Student: The target is a ferredoxin from Acidobacteriota, with this sequence: MPGAFRFAGVMALVRVAAAADLGADSVLEVLVGDTPYAICNVGGKITALYGICPHRGGPLGQGAIAGQNVLCPWHAWEWNCATGVNDMDPSKKVAVCDLKIEGGEILLSLPD

The starting design is a 67-residue minibinder: MYIFNEEGYEFIVKIYEKGDEIYFFIVVFKDDDDDDPIAFFKIKFKPEDDEEKEFRKAVKEIIKELQ

Predicted complex (target, then binder):
């Protein structure tokens, strides 16, 4: 049956990219279904954010890394790659997605 | 962060340093349309570059491309 019942909080690991394809100080947009995510590499530390900028919906994963932040290519709003917090207003945040690296592959931990 | 208008376009520019390299992130809009960016550029400069001169050259090239 489509939409079969799942427990709240059940997470699945979804392979989205090879870690080797994401260089230091780079961001990559990945899609899981129709949902975009921004996979950030800041100095070798790989993190993941929900890929839609809270400002006006810009594609964070198509932007650039500026210091510790991903910079949205629409209006240059910046979000910390580890915490999702806006650089100018700490009350604004983009969701952080858990991930792990296994065998050189980036796996997102997403609701099943 | 620098914002200016030139030849019918608005430019939003952010500057970041990483090691000895300097990066300019440039978002371009048509004047009077801040909601629909038309281009995004990342430009790298080295410490020996004249940043102001190289930036102005880049702005001219961007505008020429957008004509």
């Amino acid at each position: 049956m489509p939409g079969a019942f799942r427990f709240a909080g059940v997470m699945a690991l979804v392979r989205v990219a090879a870690a080797a394809d994401l260089g230091a100080d780079s961001v990559l947009e990945v899609l899981v279904g129709d949902t975009p995510y921004a996979i950030c590499n800041v100095g070798g530390k790989i993190t993941a954010l929900y890929g839609i900028c809270p400002h006006r919906g810009g594609p964070l994963g198509q932007g650039a890394i500026a210091g510790q932040n991903v910079l949205c290519p629409w209006h240059a709003w910046e979000w910390n790659c580890a915490t999702g917090v806006n650089d100018m207003d700490p009350s604004k945040k983009v969701a952080v997605c858990d991930l792990k690296i296994e065998g050189g592959e980036i796996l997102l931990s997403l609701p099943d | 962060m620098y914002i200016f208008n030139e030849e019918g376009y608005e430019f939003i520019v952010k500057i970041y340093e990483k090691g000895d390299e300097i990066y300019f992130f440039i978002v371009v809009f048509k004047d009077d349309d801040d909601d629909d960016p038309i281009a995004f550029f990342k430009i790298k400069f080295k410490p020996e570059d004249d940043e102001e001169k190289e930036f102005r050259k880049a702005v001219k090239e961007i505008i020429k491309e957008l004509q």

Where do they meet?

Tutor: The site spans target strands bearing Ala64, Ala66, Leu71 and Glu78, and a loop containing Pro73, Trp74 and His75. All structures and outcomes here come from comparing computed models, not from measurements. The baseline is the best design so far.

Student: What comes of mutating binder phenylalanine 25 to tyrosine and aspartate 36 to isoleucine? Phe25, on strand 3, touches target Ala64, Ala66 and Leu71; loop residue Asp36 has no steady partner.

Tutor: The design is predicted to improve binding and becomes the baseline. Tyr25 keeps those contacts and hydrogen-bonds to target Ile65's backbone, while Ile36 meets target Trp74. Either gain could be responsible.

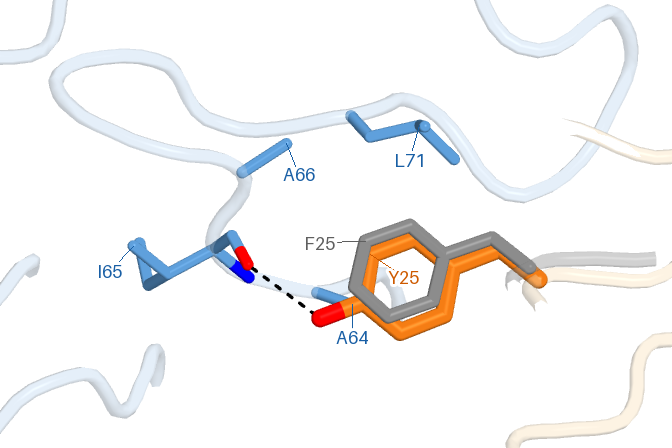
Phenylalanine 25 to tyrosine, old side chain gray and new orange, with target Ala64, Ile65, Ala66 and Leu71 in blue. In every panel, a dashed line is a polar contact in that particular model; a bond that most other predictions lack is treated as absent in the text.

Student: And isoleucine 36 to threonine with lysine 42 to arginine? The originals touch target Trp74 and Ala64, respectively.

Tutor: This is predicted to impair binding. No reliable pose emerges, though threonine may be too small and polar to cover tryptophan well.

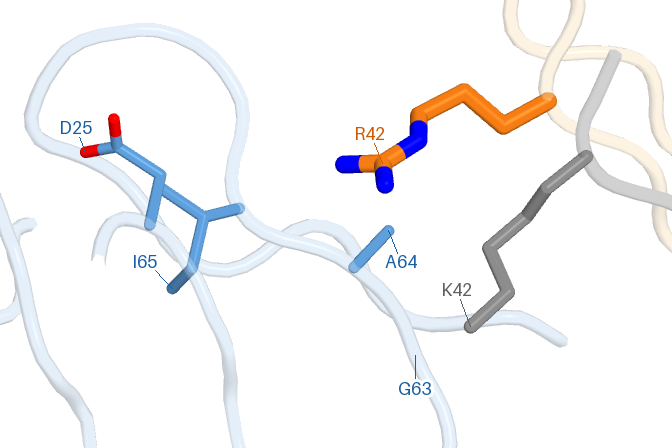
Lysine 42 to arginine, near target Asp25, Gly63, Ala64 and Ile65.

Student: What about phenylalanine 29 to tyrosine and lysine 30 to arginine, on strand 3? Only Phe29 contacts the target, at His75.

Tutor: Together they are predicted to impair binding. Tyr29 adds a hydrogen bond to target Trp74's backbone, while binder Tyr16 switches from target Gly67 to Glu78. The contacts give no clear explanation.

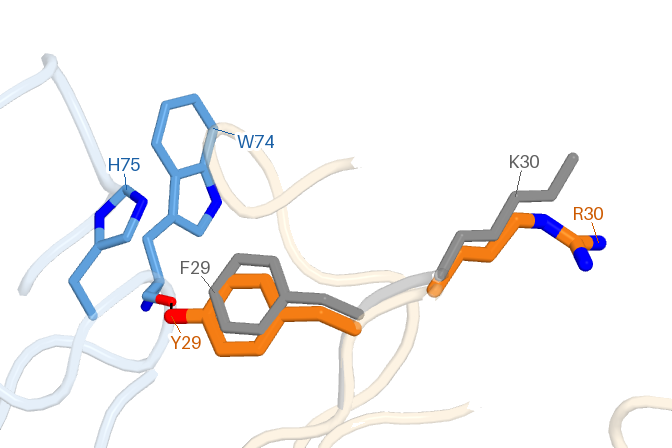
Phenylalanine 29 to tyrosine and lysine 30 to arginine, with target Trp74 and His75.

Student: Take tyrosine 16 to leucine with isoleucine 36 to valine. Tyr16, on strand 2, touches target Ala66 and hydrogen-bonds to Gly67's backbone; Ile36 covers target Trp74.

Tutor: That is predicted to impair binding greatly, leaving the pose uncertain. Leucine's missing hydroxyl or valine's shorter reach could contribute.

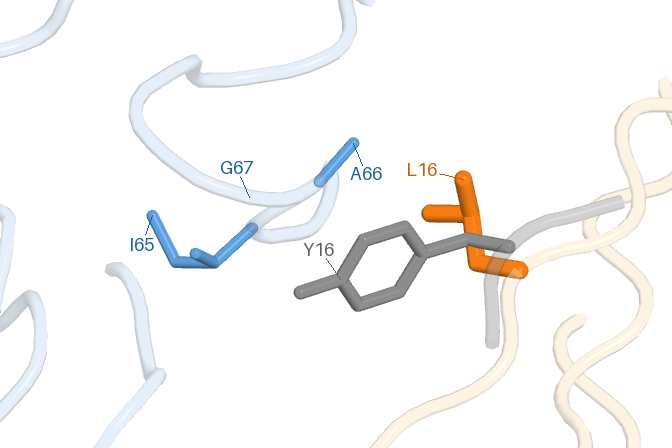
Tyrosine 16 to leucine, beside target Ile65, Ala66 and Gly67.

Student: How about tyrosine 25 to leucine and proline 37 to serine? Tyr25 covers the target's alanines and Leu71; Pro37 rests against target Trp74.

Tutor: These are predicted to impair binding severely, with no dependable placement. Leucine lacks the ring and hydroxyl, and serine may loosen the binder's loop.

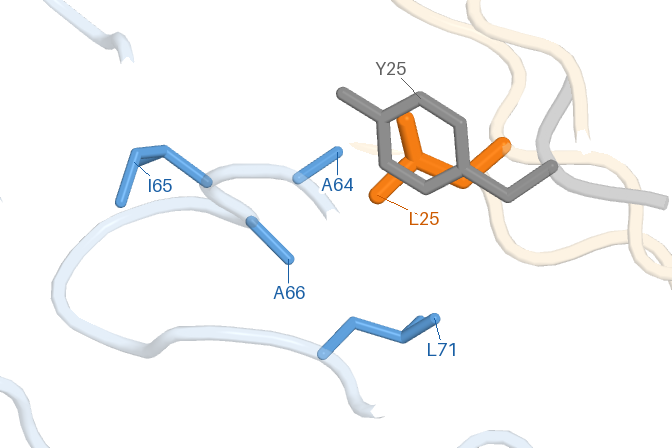
Tyrosine 25 to leucine, with target Ala64, Ile65, Ala66 and Leu71.

Student: What does isoleucine 12 to leucine do? Ile12, on strand 2, makes no lasting target contact.

Tutor: It is predicted to improve binding and is kept. Leu12 grazes target His75 and Ala76, so branching farther from the backbone may fit this edge better.

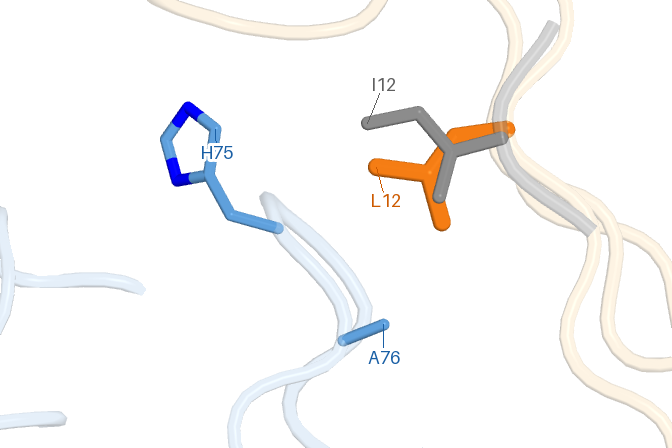
Isoleucine 12 to leucine, near target His75 and Ala76.

Student: And tyrosine 16 to threonine with phenylalanine 29 to lysine? The first ring touches target Ala66 and Gly67, the second His75.

Tutor: The pair is predicted to impair binding sharply. No trustworthy pose remains, perhaps because two broad packing surfaces disappear together.

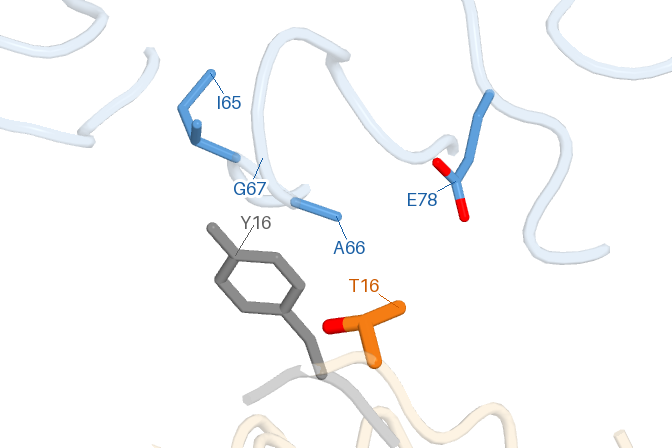
Tyrosine 16 to threonine, with target Ile65, Ala66, Gly67 and Glu78.

Student: Consider leucine 12 to valine and aspartate 34 to leucine. Leu12 brushes target His75 and Ala76; Asp34's backbone hydrogen-bonds to that histidine.

Tutor: This design is predicted to impair binding. Val12 loses contact, Leu34 only skims target His75, and binder Tyr25 leaves target Leu71. Lost packing and the missing hydrogen bond may both matter.

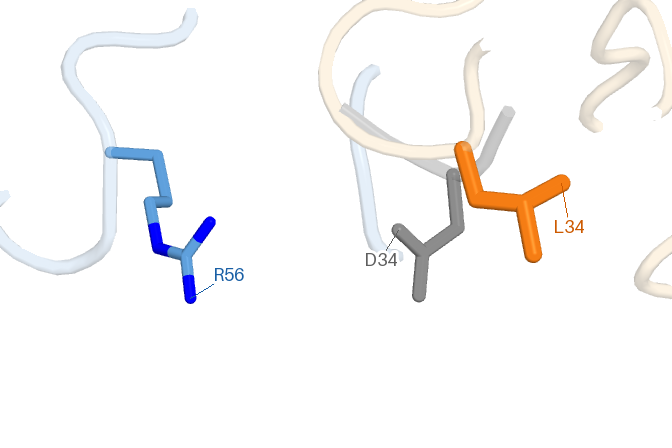
Aspartate 34 to leucine, near target Arg56.

Student: What if phenylalanine 29 to tyrosine and lysine 30 to arginine recur on this baseline? Again, only Phe29 touches the target, at His75.

Tutor: Predicted binding is essentially unchanged, so the baseline stays. Tyr29 again bonds to target Trp74's backbone, which may merely repay the cost of taking its hydroxyl out of water.

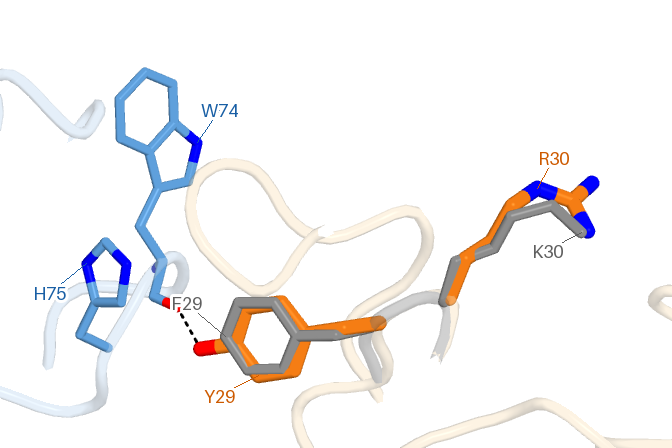
Phenylalanine 29 to tyrosine and lysine 30 to arginine, beside target Trp74 and His75.

Student: How do tyrosine 16 to arginine and lysine 18 to aspartate fare? Tyr16 contacts target Ala66 and Gly67; Lys18 forms a salt bridge with target Asp25.

Tutor: They are predicted to improve binding, and both carry forward. Arg16 forms a salt bridge with target Glu78, which plausibly outweighs putting Asp18 near the like-charged target Asp25.

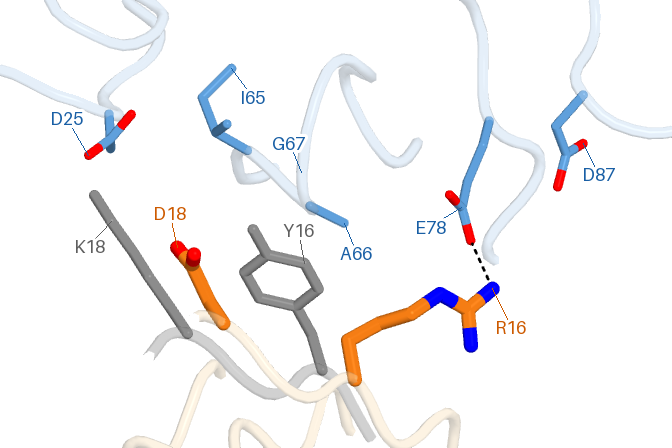
Tyrosine 16 to arginine and lysine 18 to aspartate, with target Asp25, Ala66, Gly67 and Glu78.

Student: And phenylalanine 40 to tyrosine alone? This strand 4 ring lies against target Gly63, Ala64, Leu71 and Pro73.

Tutor: One added hydroxyl is predicted to impair binding greatly. The pose becomes unreliable; this largely nonpolar patch probably lacks room or a partner for it.

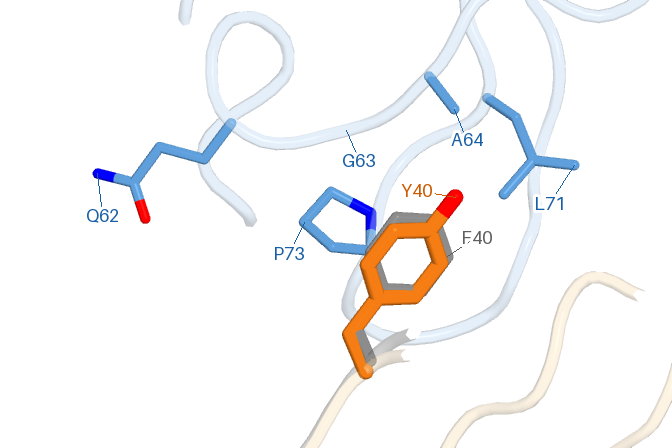
Phenylalanine 40 to tyrosine, among target Gly63, Ala64, Leu71 and Pro73.

Student: What of phenylalanine 29 to tyrosine with aspartate 35 to glutamate? Both originals contact target His75, Asp35 through its own backbone.

Tutor: Predicted binding stays about level, and neither is kept. Glu35 pairs with target Arg56, while Tyr29 trades packing against target His75 for a bond to Trp74's backbone. Gains and losses may cancel.

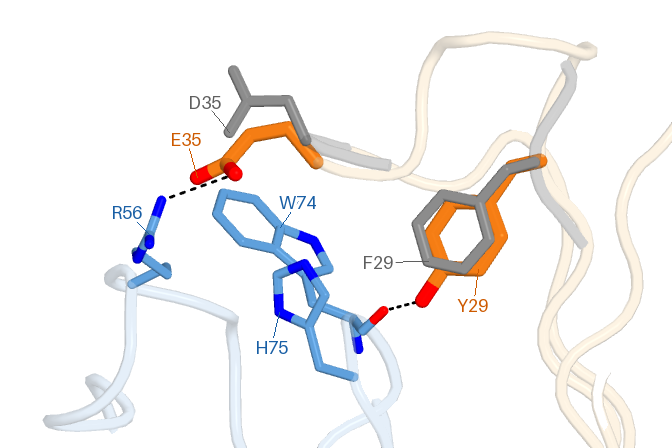
Aspartate 35 to glutamate and phenylalanine 29 to tyrosine, with target Arg56, Trp74 and His75.

Student: Then valine 27 to isoleucine and lysine 42 to valine? Val27, on strand 3, lightly touches target Pro73, Trp74 and Ala76; Lys42 meets target Ala64 and bonds to Ile65's backbone.

Tutor: The design is predicted to improve binding and becomes the baseline. Ile27 settles against the target from Pro73 through Ala76, while Val42 loses the hydrogen bond. Isoleucine's extra carbon may fill a gap, though neither mutation is isolated.

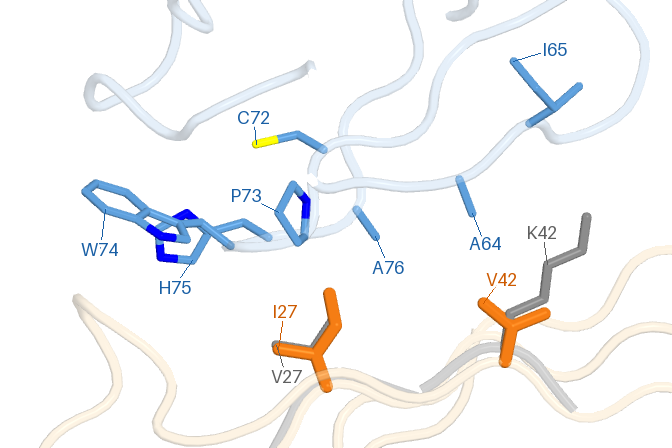
Valine 27 to isoleucine and lysine 42 to valine, with target Ala64, Ile65 and Pro73 through Ala76.

Student: What about glutamate 10 to serine and aspartate 34 to histidine? Glu10 has no steady partner; Asp34's backbone bonds to target His75.

Tutor: Both are kept, as the pair is predicted to improve binding. The contacts are unchanged and don't explain it. Shedding two negative charges might suit the target's acidic residues.

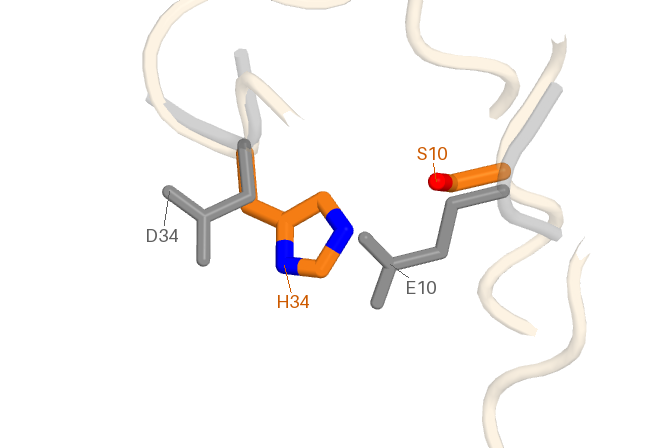
Aspartate 34 to histidine and glutamate 10 to serine, with no target residue near enough to draw.

Student: And arginine 16 to asparagine with tyrosine 25 to lysine? Arg16 contacts target Ala66 and Glu78; Tyr25 contacts target Ala64 through Ala66 and Leu71.

Tutor: These are predicted to impair binding severely, without a credible pose. Likely causes are losing a salt bridge and placing charge on a nonpolar surface.

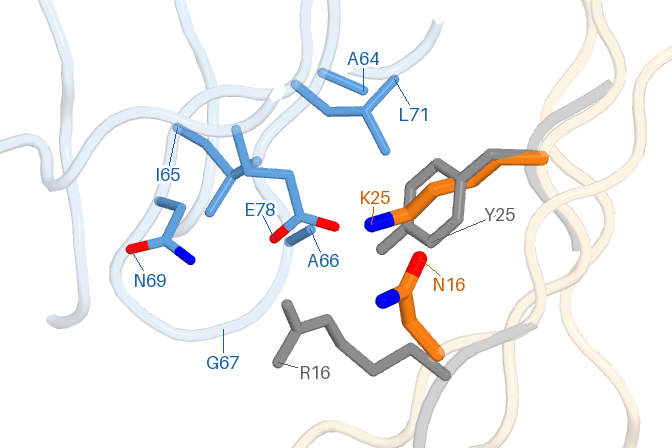
Tyrosine 25 to lysine and arginine 16 to asparagine, overlaid on the baseline's pose, with target Ala64, Ala66, Leu71 and Glu78.

Student: Take arginine 16 to lysine and aspartate 35 to proline. Arg16 pairs with target Glu78; Asp35 pairs with target Arg56 and bonds to His75.

Tutor: This is predicted to impair binding greatly. Lys16 keeps its salt bridge, but Pro35 loses both interactions, and binder His34 loses its bond to target His75. Proline, lacking charge and a backbone NH, is the likelier cause.

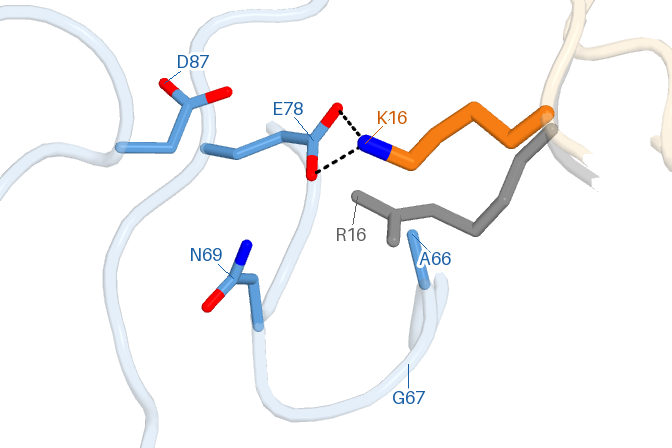
Arginine 16 to lysine, near target Ala66, Glu78 and Asp87.

Student: What follows from arginine 16 to asparagine with phenylalanine 29 to methionine? Arg16 reaches target Ala66 and Glu78, and Phe29 target His75.

Tutor: The combination is predicted to impair binding sharply. Asn16 loses the salt bridge, Met29 makes no steady contact, and binder Lys14 releases target Ala76's backbone. Both charge and ring packing may matter.

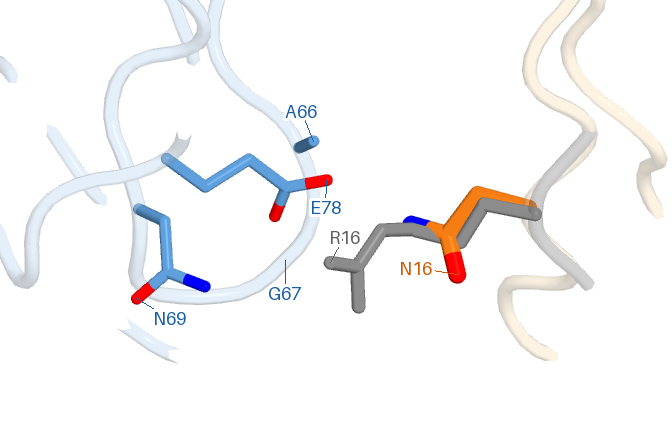
Arginine 16 to asparagine, with target Ala66, Gly67, Asn69 and Glu78.

Student: And phenylalanine 40 to isoleucine, where the ring covers target Gly63, Ala64, Leu71 and Pro73?

Tutor: It is predicted to impair binding greatly, with no settled pose. Being nonpolar seems insufficient: given tyrosine's result, this patch apparently needs a flat, unsubstituted ring.

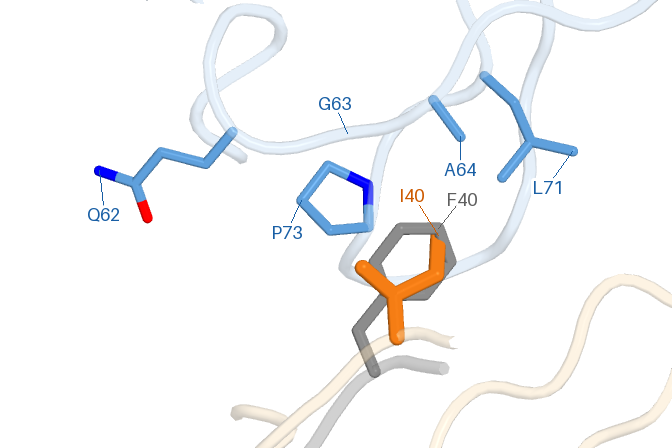
Phenylalanine 40 to isoleucine, among target Gly63, Ala64, Leu71 and Pro73.

Student: How about lysine 14 to methionine and isoleucine 27 to leucine? Lys14 pairs with target Glu78 and Asp87 and bonds to Ala76's backbone; Ile27 spans target Pro73 through Ala76.

Tutor: They are predicted to impair binding severely. Met14 only grazes target Ala76, and Leu27 retains just target His75. Lost charge and altered branching could each contribute.

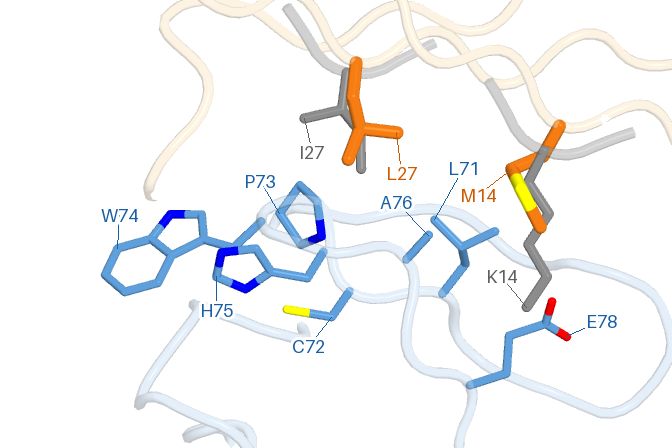
Isoleucine 27 to leucine and lysine 14 to methionine, with target Pro73 through Ala76 and Glu78.

Student: Which design is best overall?

Tutor: The baseline carrying Ser10, Leu12, Arg16, Asp18, Tyr25, Ile27, His34, Ile36 and Val42, which is predicted to improve binding greatly over the start: MYIFNEEGYSFLVKIREDGDEIYFYIIVFKDDDHDIPIAFFVIKFKPEDDEEKEFRKAVKEIIKELQ

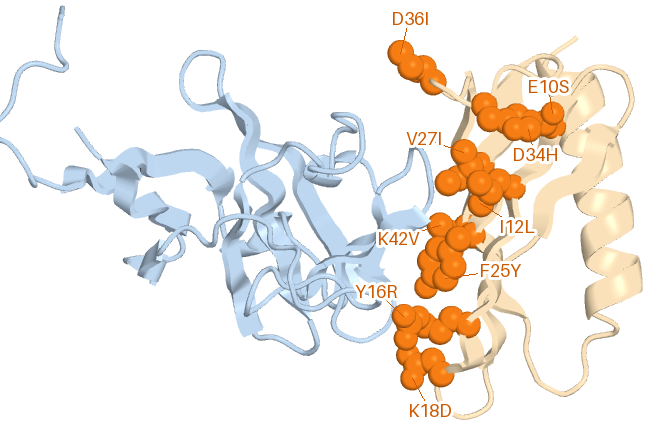
The final complex, target pale blue and binder pale orange, with side chains that differ from the start as orange spheres.

Student: What does this target want from a binder?

Tutor: The predictions favor aromatic rings over the target's alanines and Leu71: binder Phe40 without a hydroxyl, and Tyr25 with one that reaches the target backbone. Around target Trp74 and His75, they favor nonpolar packing from binder Ile27, Phe29, Ile36 and Pro37, with leucine at 12. Long, positive binder side chains, Lys14 and Arg16, suit target Glu78, while binder Asp35 complements target Arg56.

They disfavor replacing Phe40, removing the rings at binder positions 25 and 29, short neutral residues at 16, and disrupting the backbone hydrogen bonds at 34 and 35. Apart from Phe40 and Leu12, these preferences rest on paired mutations, so individual contributions remain inferences.